A tryptophan, the only one in the target's sequence, lies among prolines and arginines at the site studied here. The target is protein TonB from an endosymbiont of Tevnia jerichonana, possibly a single domain of it, and the binder is a nanobody of 125 residues. Every structure and binding outcome below is a computed prediction, unsupported by measurement.

Target sequence: MPLVRIPPRYPRRALLRRSEGHVVVQFTIDPDGGVSDPKVVEAEPKGFFEQAALRAIRGWKFQPQLENGVAVARSATQTIRFSLKK

Starting binder: QVQLVESGGGSVQAGGSLRLSCAASGSISSIQYMGWFRQAPGKEREGVAALRTSDGSTYYADSVKGRFTVSLDNAKNTVYLQMNSLKPEDTALYYCAAWSFRDGRFTVTLEEVYWGQGTQVTVSA

Predicted starting complex, target first:
Amino acid sequence: MPLVRIPPRYPRRALLRRSEGHVVVQFTIDPDGGVSDPKVVEAEPKGFFEQAALRAIRGWKFQPQLENGVAVARSATQTIRFSLKK
Amino acid sequence: QVQLVESGGGSVQAGGSLRLSCAASGSISSIQYMGWFRQAPGKEREGVAALRTSDGSTYYADSVKGRFTVSLDNAKNTVYLQMNSLKPEDTALYYCAAWSFRDGRFTVTLEEVYWGQGTQVTVSA
């Protein structure tokens, strides 16, 4: 459940080729709600969107997970779609 | 459909302060996020600070934490960036942006990002 989501930048190379796709990113949501250790676990097509997705998700903030009233780290996965729709 | 107009840029000496403003108009009721990006010469545009309009949750890049504060005046539809303890490395063209996501069951899609024209900030040593 994200709180703040920095927008992914549509890569220039992908815009020029009119390429669309998605990236699946696995990451840790820290106790403060920030993102750490983001990694791409799937991308289609490969080589176009990975860095845009990683840069964006580092700016995302999520609601902390509480266990017994204490904020804890948890793992998460997010698919980010890149579309050229108006 | 959304227009963003920045102001408040200028030149200051290191250690100084500036406050940037960005007035939003148009179809703004659907905007989920507003924030600030910057681009220094020869570098890529980077996110500086952002907030979610519904609850005021904030984001800051590590390089500006503790020095910059983003805030929103809902009555004026204006987002601010208070920049304190400015350093020469903060020199850049600063852009206001507004954006939303469309959430699907398993995916999230970025809707159009609206950008202002930018306002220059120059910090001299």
């Amino acid at each position: 459940m994200p709180l703040v989501r920095i927008p992914p930048r549509y890569p220039r190379r992908a815009l020029l080729r009119r390429s669309e796709g998605h990236v699946v990113v696995q990451f840790t949501i820290d106790p403060d709600g920030g993102v750490s250790d983001p990694k791409v676990v799937e991308a289609e097509p490969k080589g176009f969107f990975e860095q845009a997705a990683l840069r964006a998700i580092r700016g995302w903030k999520f609601q902390p997970q509480l266990e017994n009233g204490v904020a804890v780290a948890r793992s998460a996965t997010q698919t980010i779609r890149f579309s050229l729709k108006k | 459909q959304v227009q963003l107009v920045e102001s408040g840029g200028g030149s200051v000496q290191a250690g100084g302060s500036l406050r940037l403003s960005c007035a939003a108009s148009g179809s703004i009721s659907s905007i989920q996020y507003m924030g600030w990006f910057r681009q220094a010469p020869g570098k890529e545009r980077e996110g500086v600070a952002a907030l979610r309009t519904s609850d005021g949750s904030t984001y800051y890049a590590d390089s500006v934490k503790g020095r910059f504060t983003v805030s929103l005046d809902n009555a004026k539809n204006t987002v601010y960036l208070q920049m304190n303890s400015l350093k020469p490395e903060d020199t850049a063209l600063y852009y206001c942006a507004a954006w939303s996501f469309r959430d699907g069951r398993f995916t999230v899609t970025l809707e159009e990002v609206y950008w202002g024209q930018g306002t220059q900030v120059t910090v001299s040593a």

Numbering runs sequentially along each chain, without an antibody scheme. Initially, the binder's Tyr33, Tyr59, Trp99 and Phe101 rest against the target's N-terminal loop, while Val108 in CDR3 touches that tryptophan, Trp60, and pairs with the target strand running from Thr77 to Ser83. A script chooses the changes, always applying them to the running best.

## Design 1

It is through Ser57Phe, Thr58Ser and Phe101Ile that the binder is modified, and its predicted affinity falls. The two CDR2 positions originally graze the target, whereas Phe101 in CDR3 lies against target Arg5, Pro8 and Trp60. The variant has no reliable pose, so the cause remains open and the starting binder is kept.

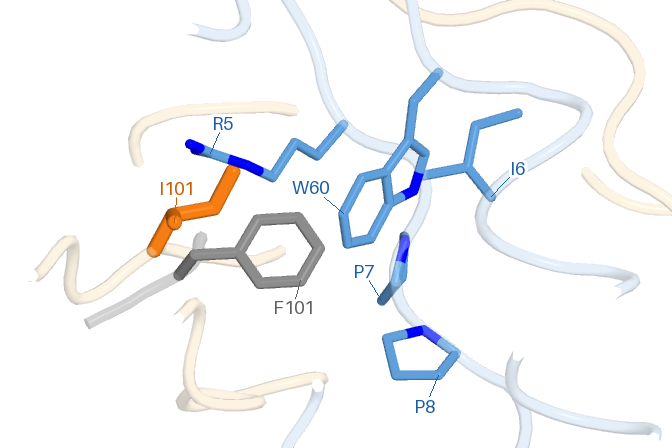
Phe101Ile beside target Arg5, Pro8 and Trp60, with the old side chain gray, the new one orange and target residues blue. The close-ups each come from a single predicted structure, whose polar contacts are dashed; the discussion ignores those that don't recur across predictions.

## Design 2

Against the running best, Tyr33Ser with Phe106Asn is predicted to bind better. In CDR1, serine gives up the tyrosine's packing on target Val4 and hydrogen bond to Arg5. In CDR3, where phenylalanine only brushes the target strand, Asn106 hydrogen-bonds through its backbone to Gln78 and Thr79. Longer strand pairing may outweigh the loss, and both changes are carried forward.

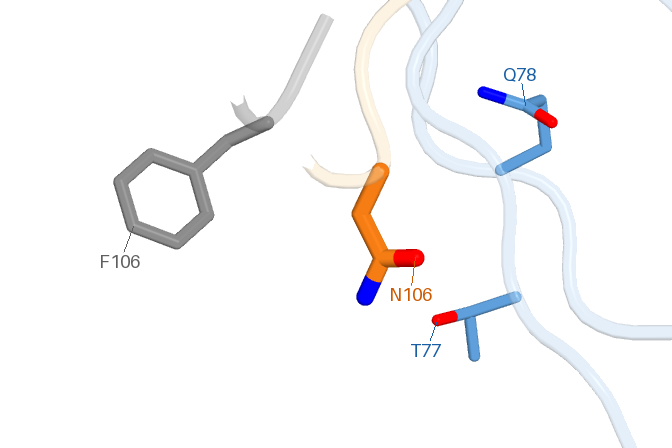
Phe106Asn beside target Thr77 and Gln78.

## Design 3

Phe101Asp, Gly104Asp and Leu110Met, all in CDR3, give what is expected to be a far better binder. Asp101 trades aromatic packing for a salt bridge with target Arg5. Met110 keeps the contacts with target Pro7 and Pro8, reaches Trp60, and extends backbone pairing from Arg81 to Ser83. Position 104 makes no lasting contact either way, while the binder's Asn106 gains hydrogen bonds to target Thr77. Charge pairing and flexible hydrophobic packing plausibly share the credit, and all three changes are adopted.

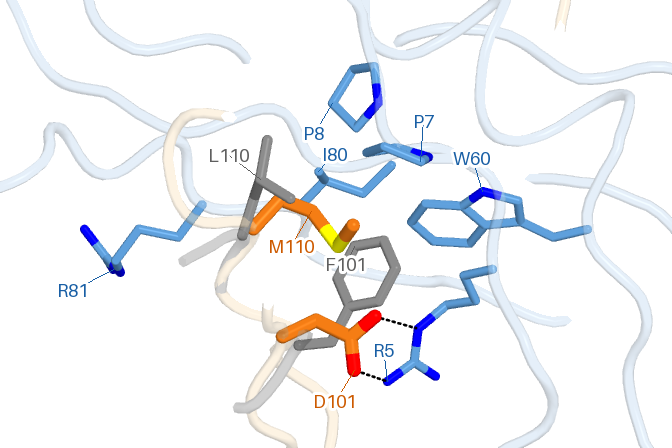
Leu110Met and Phe101Asp with target Arg5, Pro7, Pro8 and Trp60.

## Design 4

With Tyr59His, Asp101Ser and Met110Phe, modelled affinity falls. His59 in CDR2 preserves packing on target Val4 and Ile6 and adds a hydrogen bond to the Gly59 backbone, and Phe110 adds contact with target Ile80. Neutral Ser101, however, loses the Arg5 salt bridge, and the binder's Trp99 no longer bonds to that arginine's backbone. A looser hold on Arg5 is the likeliest cost, and the changes are dropped.

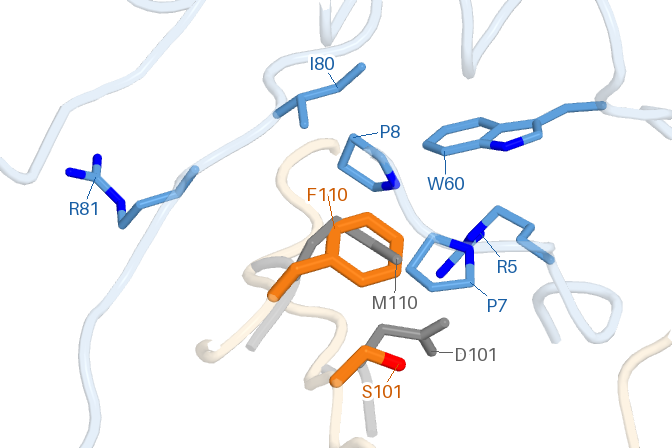
Met110Phe and Asp101Ser with target Arg5, Trp60 and Ile80.

## Design 5

Relative to the running best, Arg52Met, Tyr59His and Tyr114Met are predicted to bind far worse. The original residues hold both ends of the target: Arg52 in CDR2 bonds to the Pro2 backbone, Tyr59 covers Val4 and Ile6, and Tyr114 in CDR3 meets Lys85. No dependable pose shows which loss matters, and none of the changes is kept.

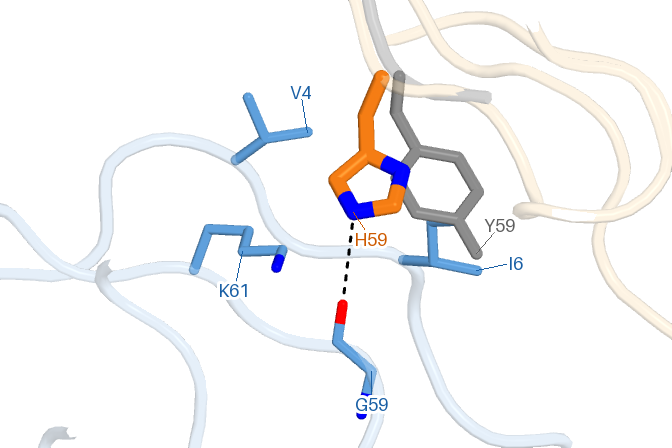
Tyr59His near target Val4, Ile6 and Gly59.

## Design 6

Tyr59His and Tyr114Gly yield what is likely, by prediction, a far poorer binder. These changes shrink the ring against target Val4 and Ile6 and remove the one against Lys85, and the placement is again uncertain. Arg52 is intact here, so its loss is not needed for such a decline. The pair is discarded.

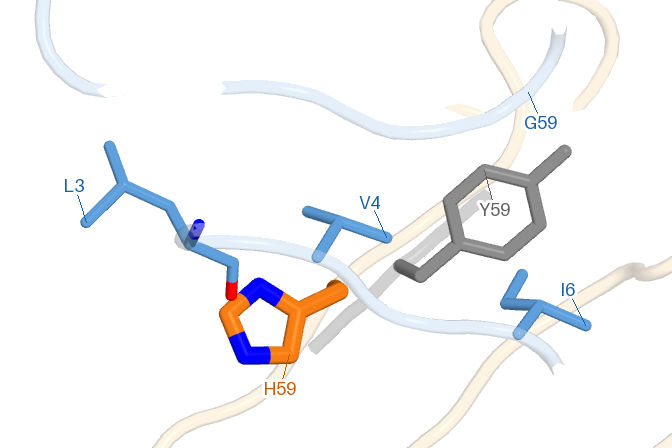
Tyr59His near target Leu3, Val4 and Ile6.

## Design 7

Through Ser57Thr and Val108Ile the binder is modified, and its predicted affinity holds steady. Position 57 stays peripheral. Ile108 retains backbone pairing with target Thr79 and Arg81 and packing on Trp60, exchanging contact with Ile80 for Phe62. This site appears to accept either branched hydrophobic residue, and the running best stands.

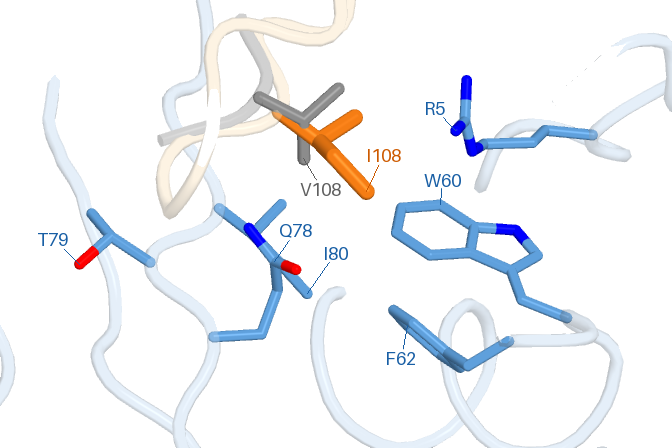
Val108Ile among target Trp60, Phe62 and Ile80.

## Design 8

The comparison for Asn106Trp with Thr109Met predicts far worse binding. Trp106 keeps its backbone bonds to the target strand but loses those to Thr77, while position 109 packs on target Arg81 as before. The binder's Val108 and Met110 lose contact with target Ile80 and Pro8, respectively, suggesting that the added bulk unsettles CDR3. Neither change is retained.

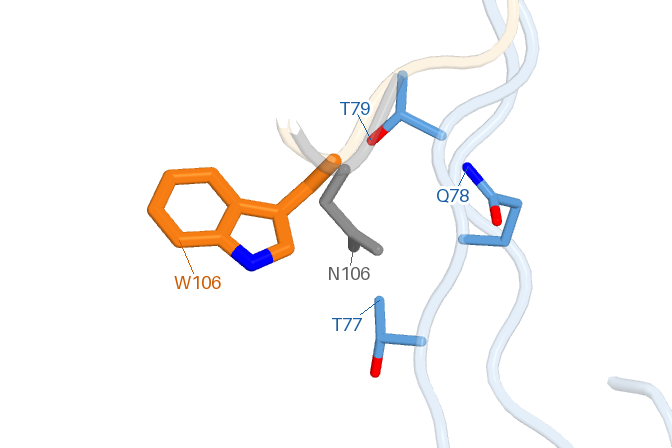
Asn106Trp beside target Thr77, Gln78 and Thr79.

## Design 9

Asn106Ser, Glu112Leu and Tyr114Ile leave the binder likely on par with the running best in the model. Ser106 preserves strand pairing without the bonds to target Thr77. In CDR3, Leu112 keeps packing on target Leu15 and Leu84, adds Tyr10, and pairs its backbone with Lys85 as well as Ser83. Position 114 shifts from target Lys85 to Lys86. The losses may be minor or offset by the leucine, and the running best is unchanged.

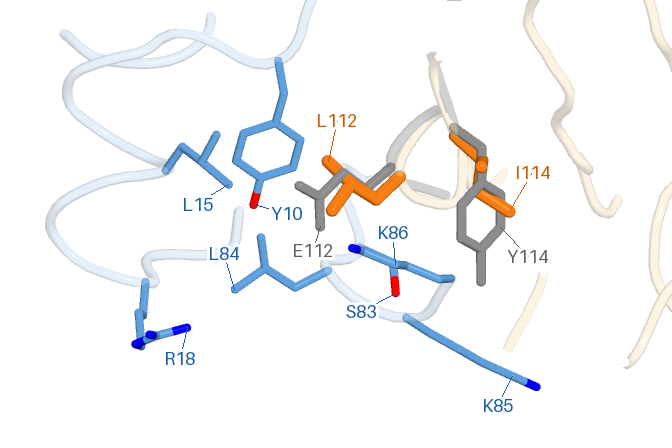
Glu112Leu and Tyr114Ile with target Tyr10, Leu15, Leu84, Lys85 and Lys86.

## Design 10

With Thr58Trp and Val108Pro, computed affinity falls sharply. Trp58 reaches target Met1, but Pro108 loses packing on Arg5 and Ile80 and the backbone bond to Thr79. Proline has no amide hydrogen to donate, so interrupted strand pairing is a reasonable explanation. Both changes are set aside.

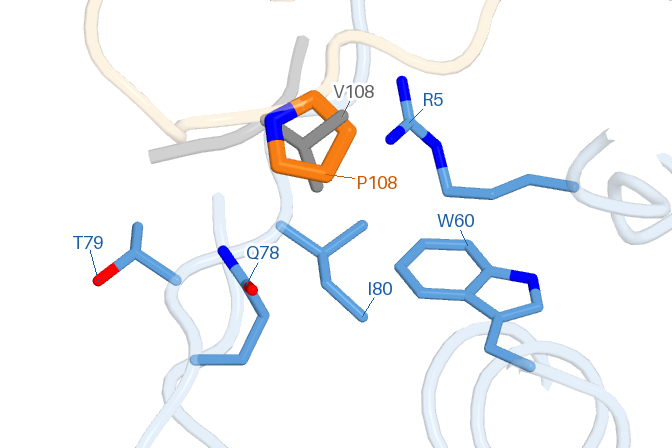
Val108Pro with target Trp60, Thr79 and Ile80.

## Design 11

Compared with the running best, Tyr59Phe, Asp101Gln and Asn106Glu are predicted to bind far worse. Phe59 still covers target Val4 and Ile6. Gln101 exchanges the salt bridge for packing on target Arg5 and bonds to the Leu3 and Arg5 backbone, while Glu106 loses Thr77. As in design 4, the missing charge at 101 is a suspect, though never isolated. The changes are dropped.

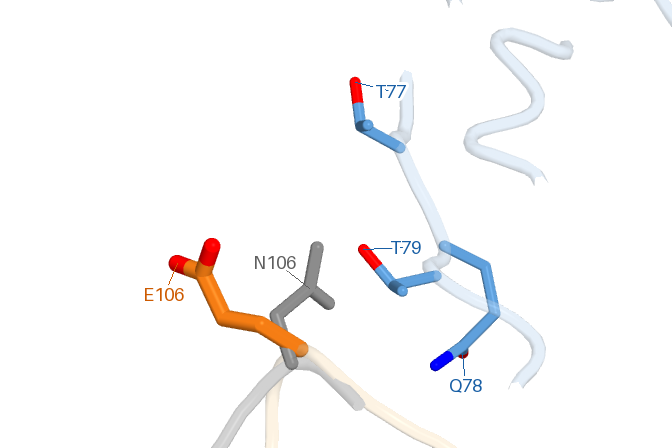
Asn106Glu beside target Thr77, Gln78 and Thr79.

## Design 12

Gln32Asn and Asp55Leu give a binder expected to be better than the running best. Position 32 in CDR1 has no stable contact before or after. In CDR2, Leu55 packs on target Met1, which the aspartate does not engage, and the binder's Arg52 gains a bond to the target's Leu3 backbone, though it nears the like-charged Arg5. Hydrophobic cover for the methionine plausibly helps, and both changes are carried forward.

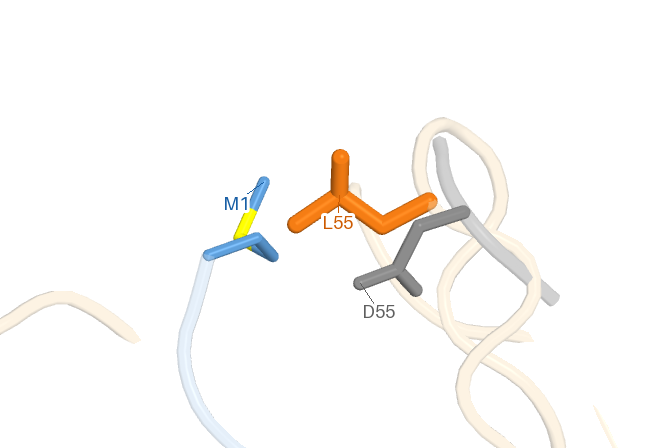
Asp55Leu beside target Met1.

## Design 13

It is through Arg52Leu, Glu112Val and Val113Tyr that the binder is altered, and its predicted affinity falls steeply. Leucine cannot reproduce the arginine's side-chain bond to target Leu3, valine shortens the residue against Tyr10, Leu15 and Leu84, and tyrosine enlarges the one against Pro7. Without a trustworthy pose these remain only candidate causes, and the variant is discarded.

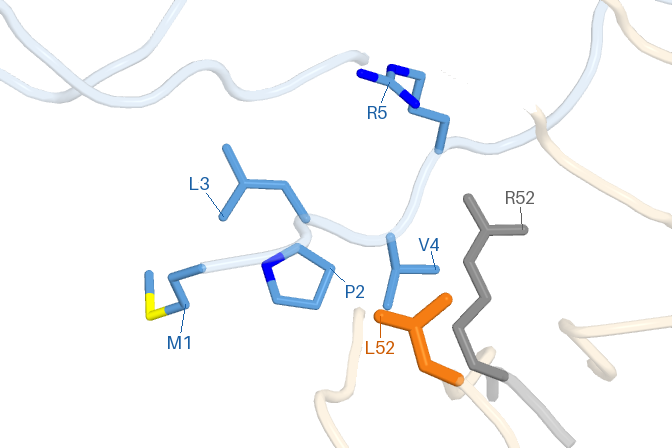
Arg52Leu near target Pro2, Leu3, Val4 and Arg5.

## Design 14

Set against the running best, Thr107Asn with Glu111Gln is predicted to bind worse. In CDR3, position 107 still packs on target Thr79, and 111 moves from grazing Ser83 to touching Lys85. The contacts explain little, although removing an acid near a basic target segment could be unfavorable. Neither change is kept.

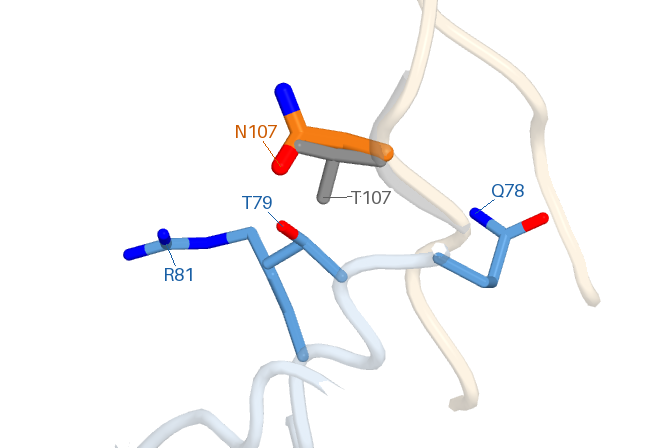
Thr107Asn beside target Gln78, Thr79 and Arg81.

## Design 15

Ser54Asp and Thr58Ser in CDR2 likely make a poorer binder, according to the prediction. Position 54 remains without steady contact, and 58 still skims target Val4. The effect may be indirect, since the binder's Leu55 leaves target Met1 and Val108 leaves Ile80. The running best stands.

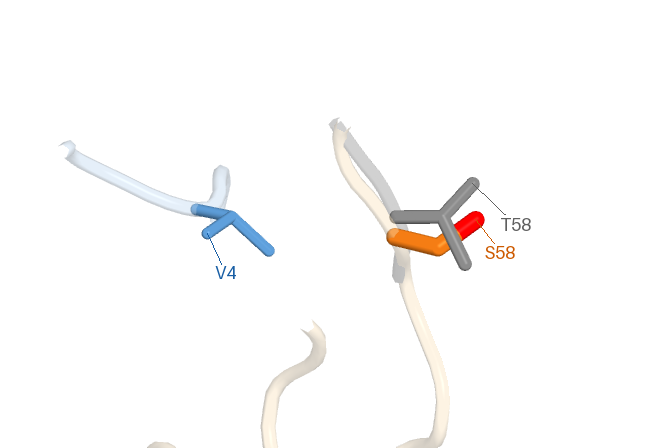
Thr58Ser near target Val4.

## Design 16

With Arg102Gln and Val113Leu in CDR3, modelled affinity declines. Neither residue at 102 holds the target. Leu113 keeps target Pro7 and adds a backbone bond to Lys85, but the binder's framework Phe37 loses Pro7 and Arg52 loses Pro2. The larger side chain may displace a neighbor, and both changes are dropped.

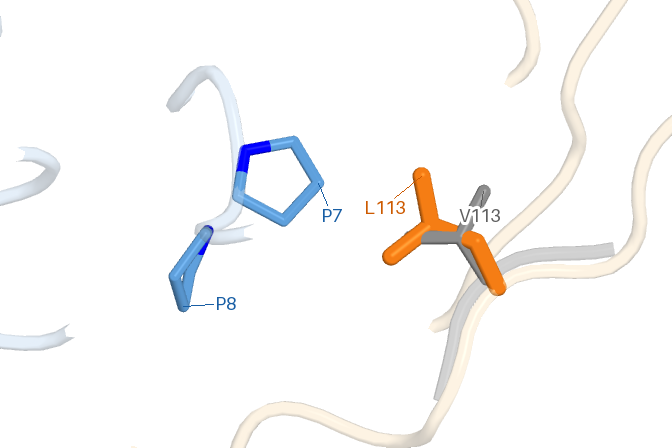
Val113Leu beside target Pro7 and Pro8.

## Design 17

For Trp99Met with Glu111Pro, the predicted result is far worse than the running best. The tryptophan bonds to the target's Arg5 backbone and packs on Pro7, a double role that methionine is ill-suited to fill. Proline, near target Ser83, could distort the paired CDR3 strand. No convincing pose separates these possibilities, and the pair is discarded.

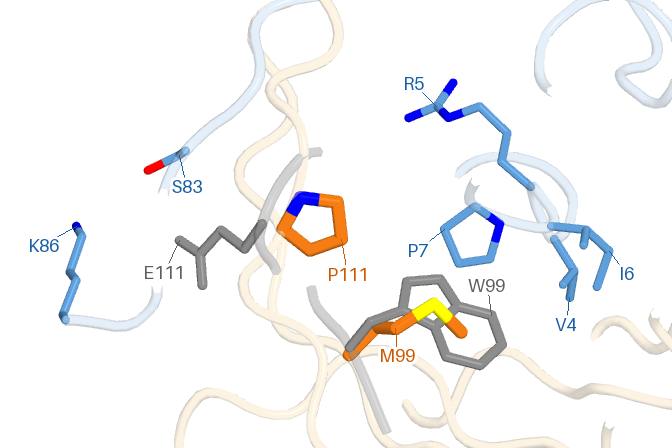
Trp99Met and Glu111Pro, laid onto the earlier design's pose, with target Arg5, Pro7 and Ser83.

## Design 18

Glu112Lys and Val113Ile produce what is expected to be a far poorer binder. Ile113 still meets target Pro7, but Lys112 loses the packing on Tyr10, Leu15, Leu84 and Lys85 and the bonds to Ser83 and Lys85. Since leucine is tolerated in design 9, the acid seems dispensable, whereas a positive charge near the target's terminal lysines may be repelled. The changes are not adopted.

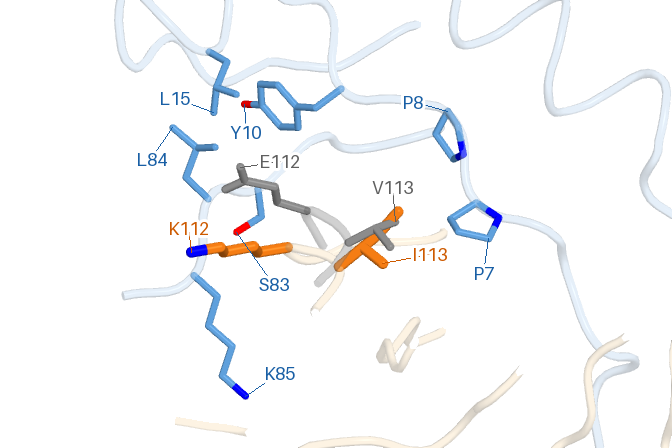
Glu112Lys and Val113Ile with target Pro7, Tyr10, Leu15, Leu84 and Lys85.

## The resulting binder

Design 12 is the overall best, with a confidently modelled interface and far better predicted binding than the start. It carries Gln32Asn, Tyr33Ser, Asp55Leu, Phe101Asp, Gly104Asp, Phe106Asn and Leu110Met.

Final binder: QVQLVESGGGSVQAGGSLRLSCAASGSISSINSMGWFRQAPGKEREGVAALRTSLGSTYYADSVKGRFTVSLDNAKNTVYLQMNSLKPEDTALYYCAAWSDRDDRNTVTMEEVYWGQGTQVTVSA

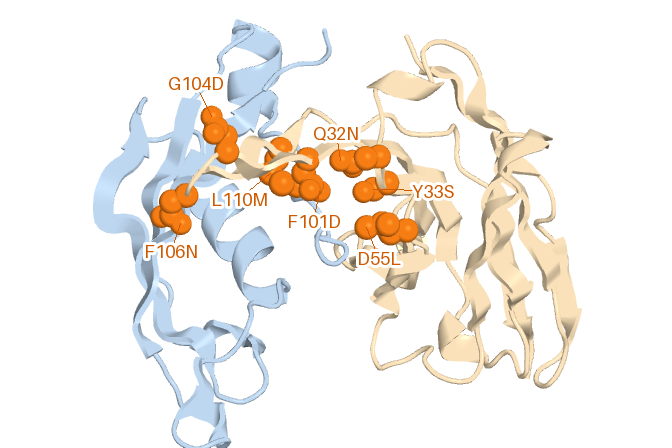
The whole final complex, with the target pale blue, the binder pale orange and side chains that differ from the start as orange spheres.

The predictions favor a CDR3 that pairs with the target strand through the backbones of binder positions 106, 108, 110 and 112. They favor a small polar residue at 106, valine or isoleucine at 108 and methionine at 110 against target Trp60, and glutamate or leucine at 112 against Tyr10, Leu15 and Leu84. Along the target's N-terminal loop, the preferred binder offers Asp101 and Asp103 to Arg5, Trp99 and a compact Val113 to Pro7, Tyr59 to Val4 and Ile6, Arg52 to the Leu3 backbone, and Leu55 to Met1.

Because no change is tested alone, these preferences remain inferences. On that footing, the predictions argue against proline within the pairing strand, bulk at 106 or 113, lysine at 112, histidine at 59 and loss of the negative charge at 101.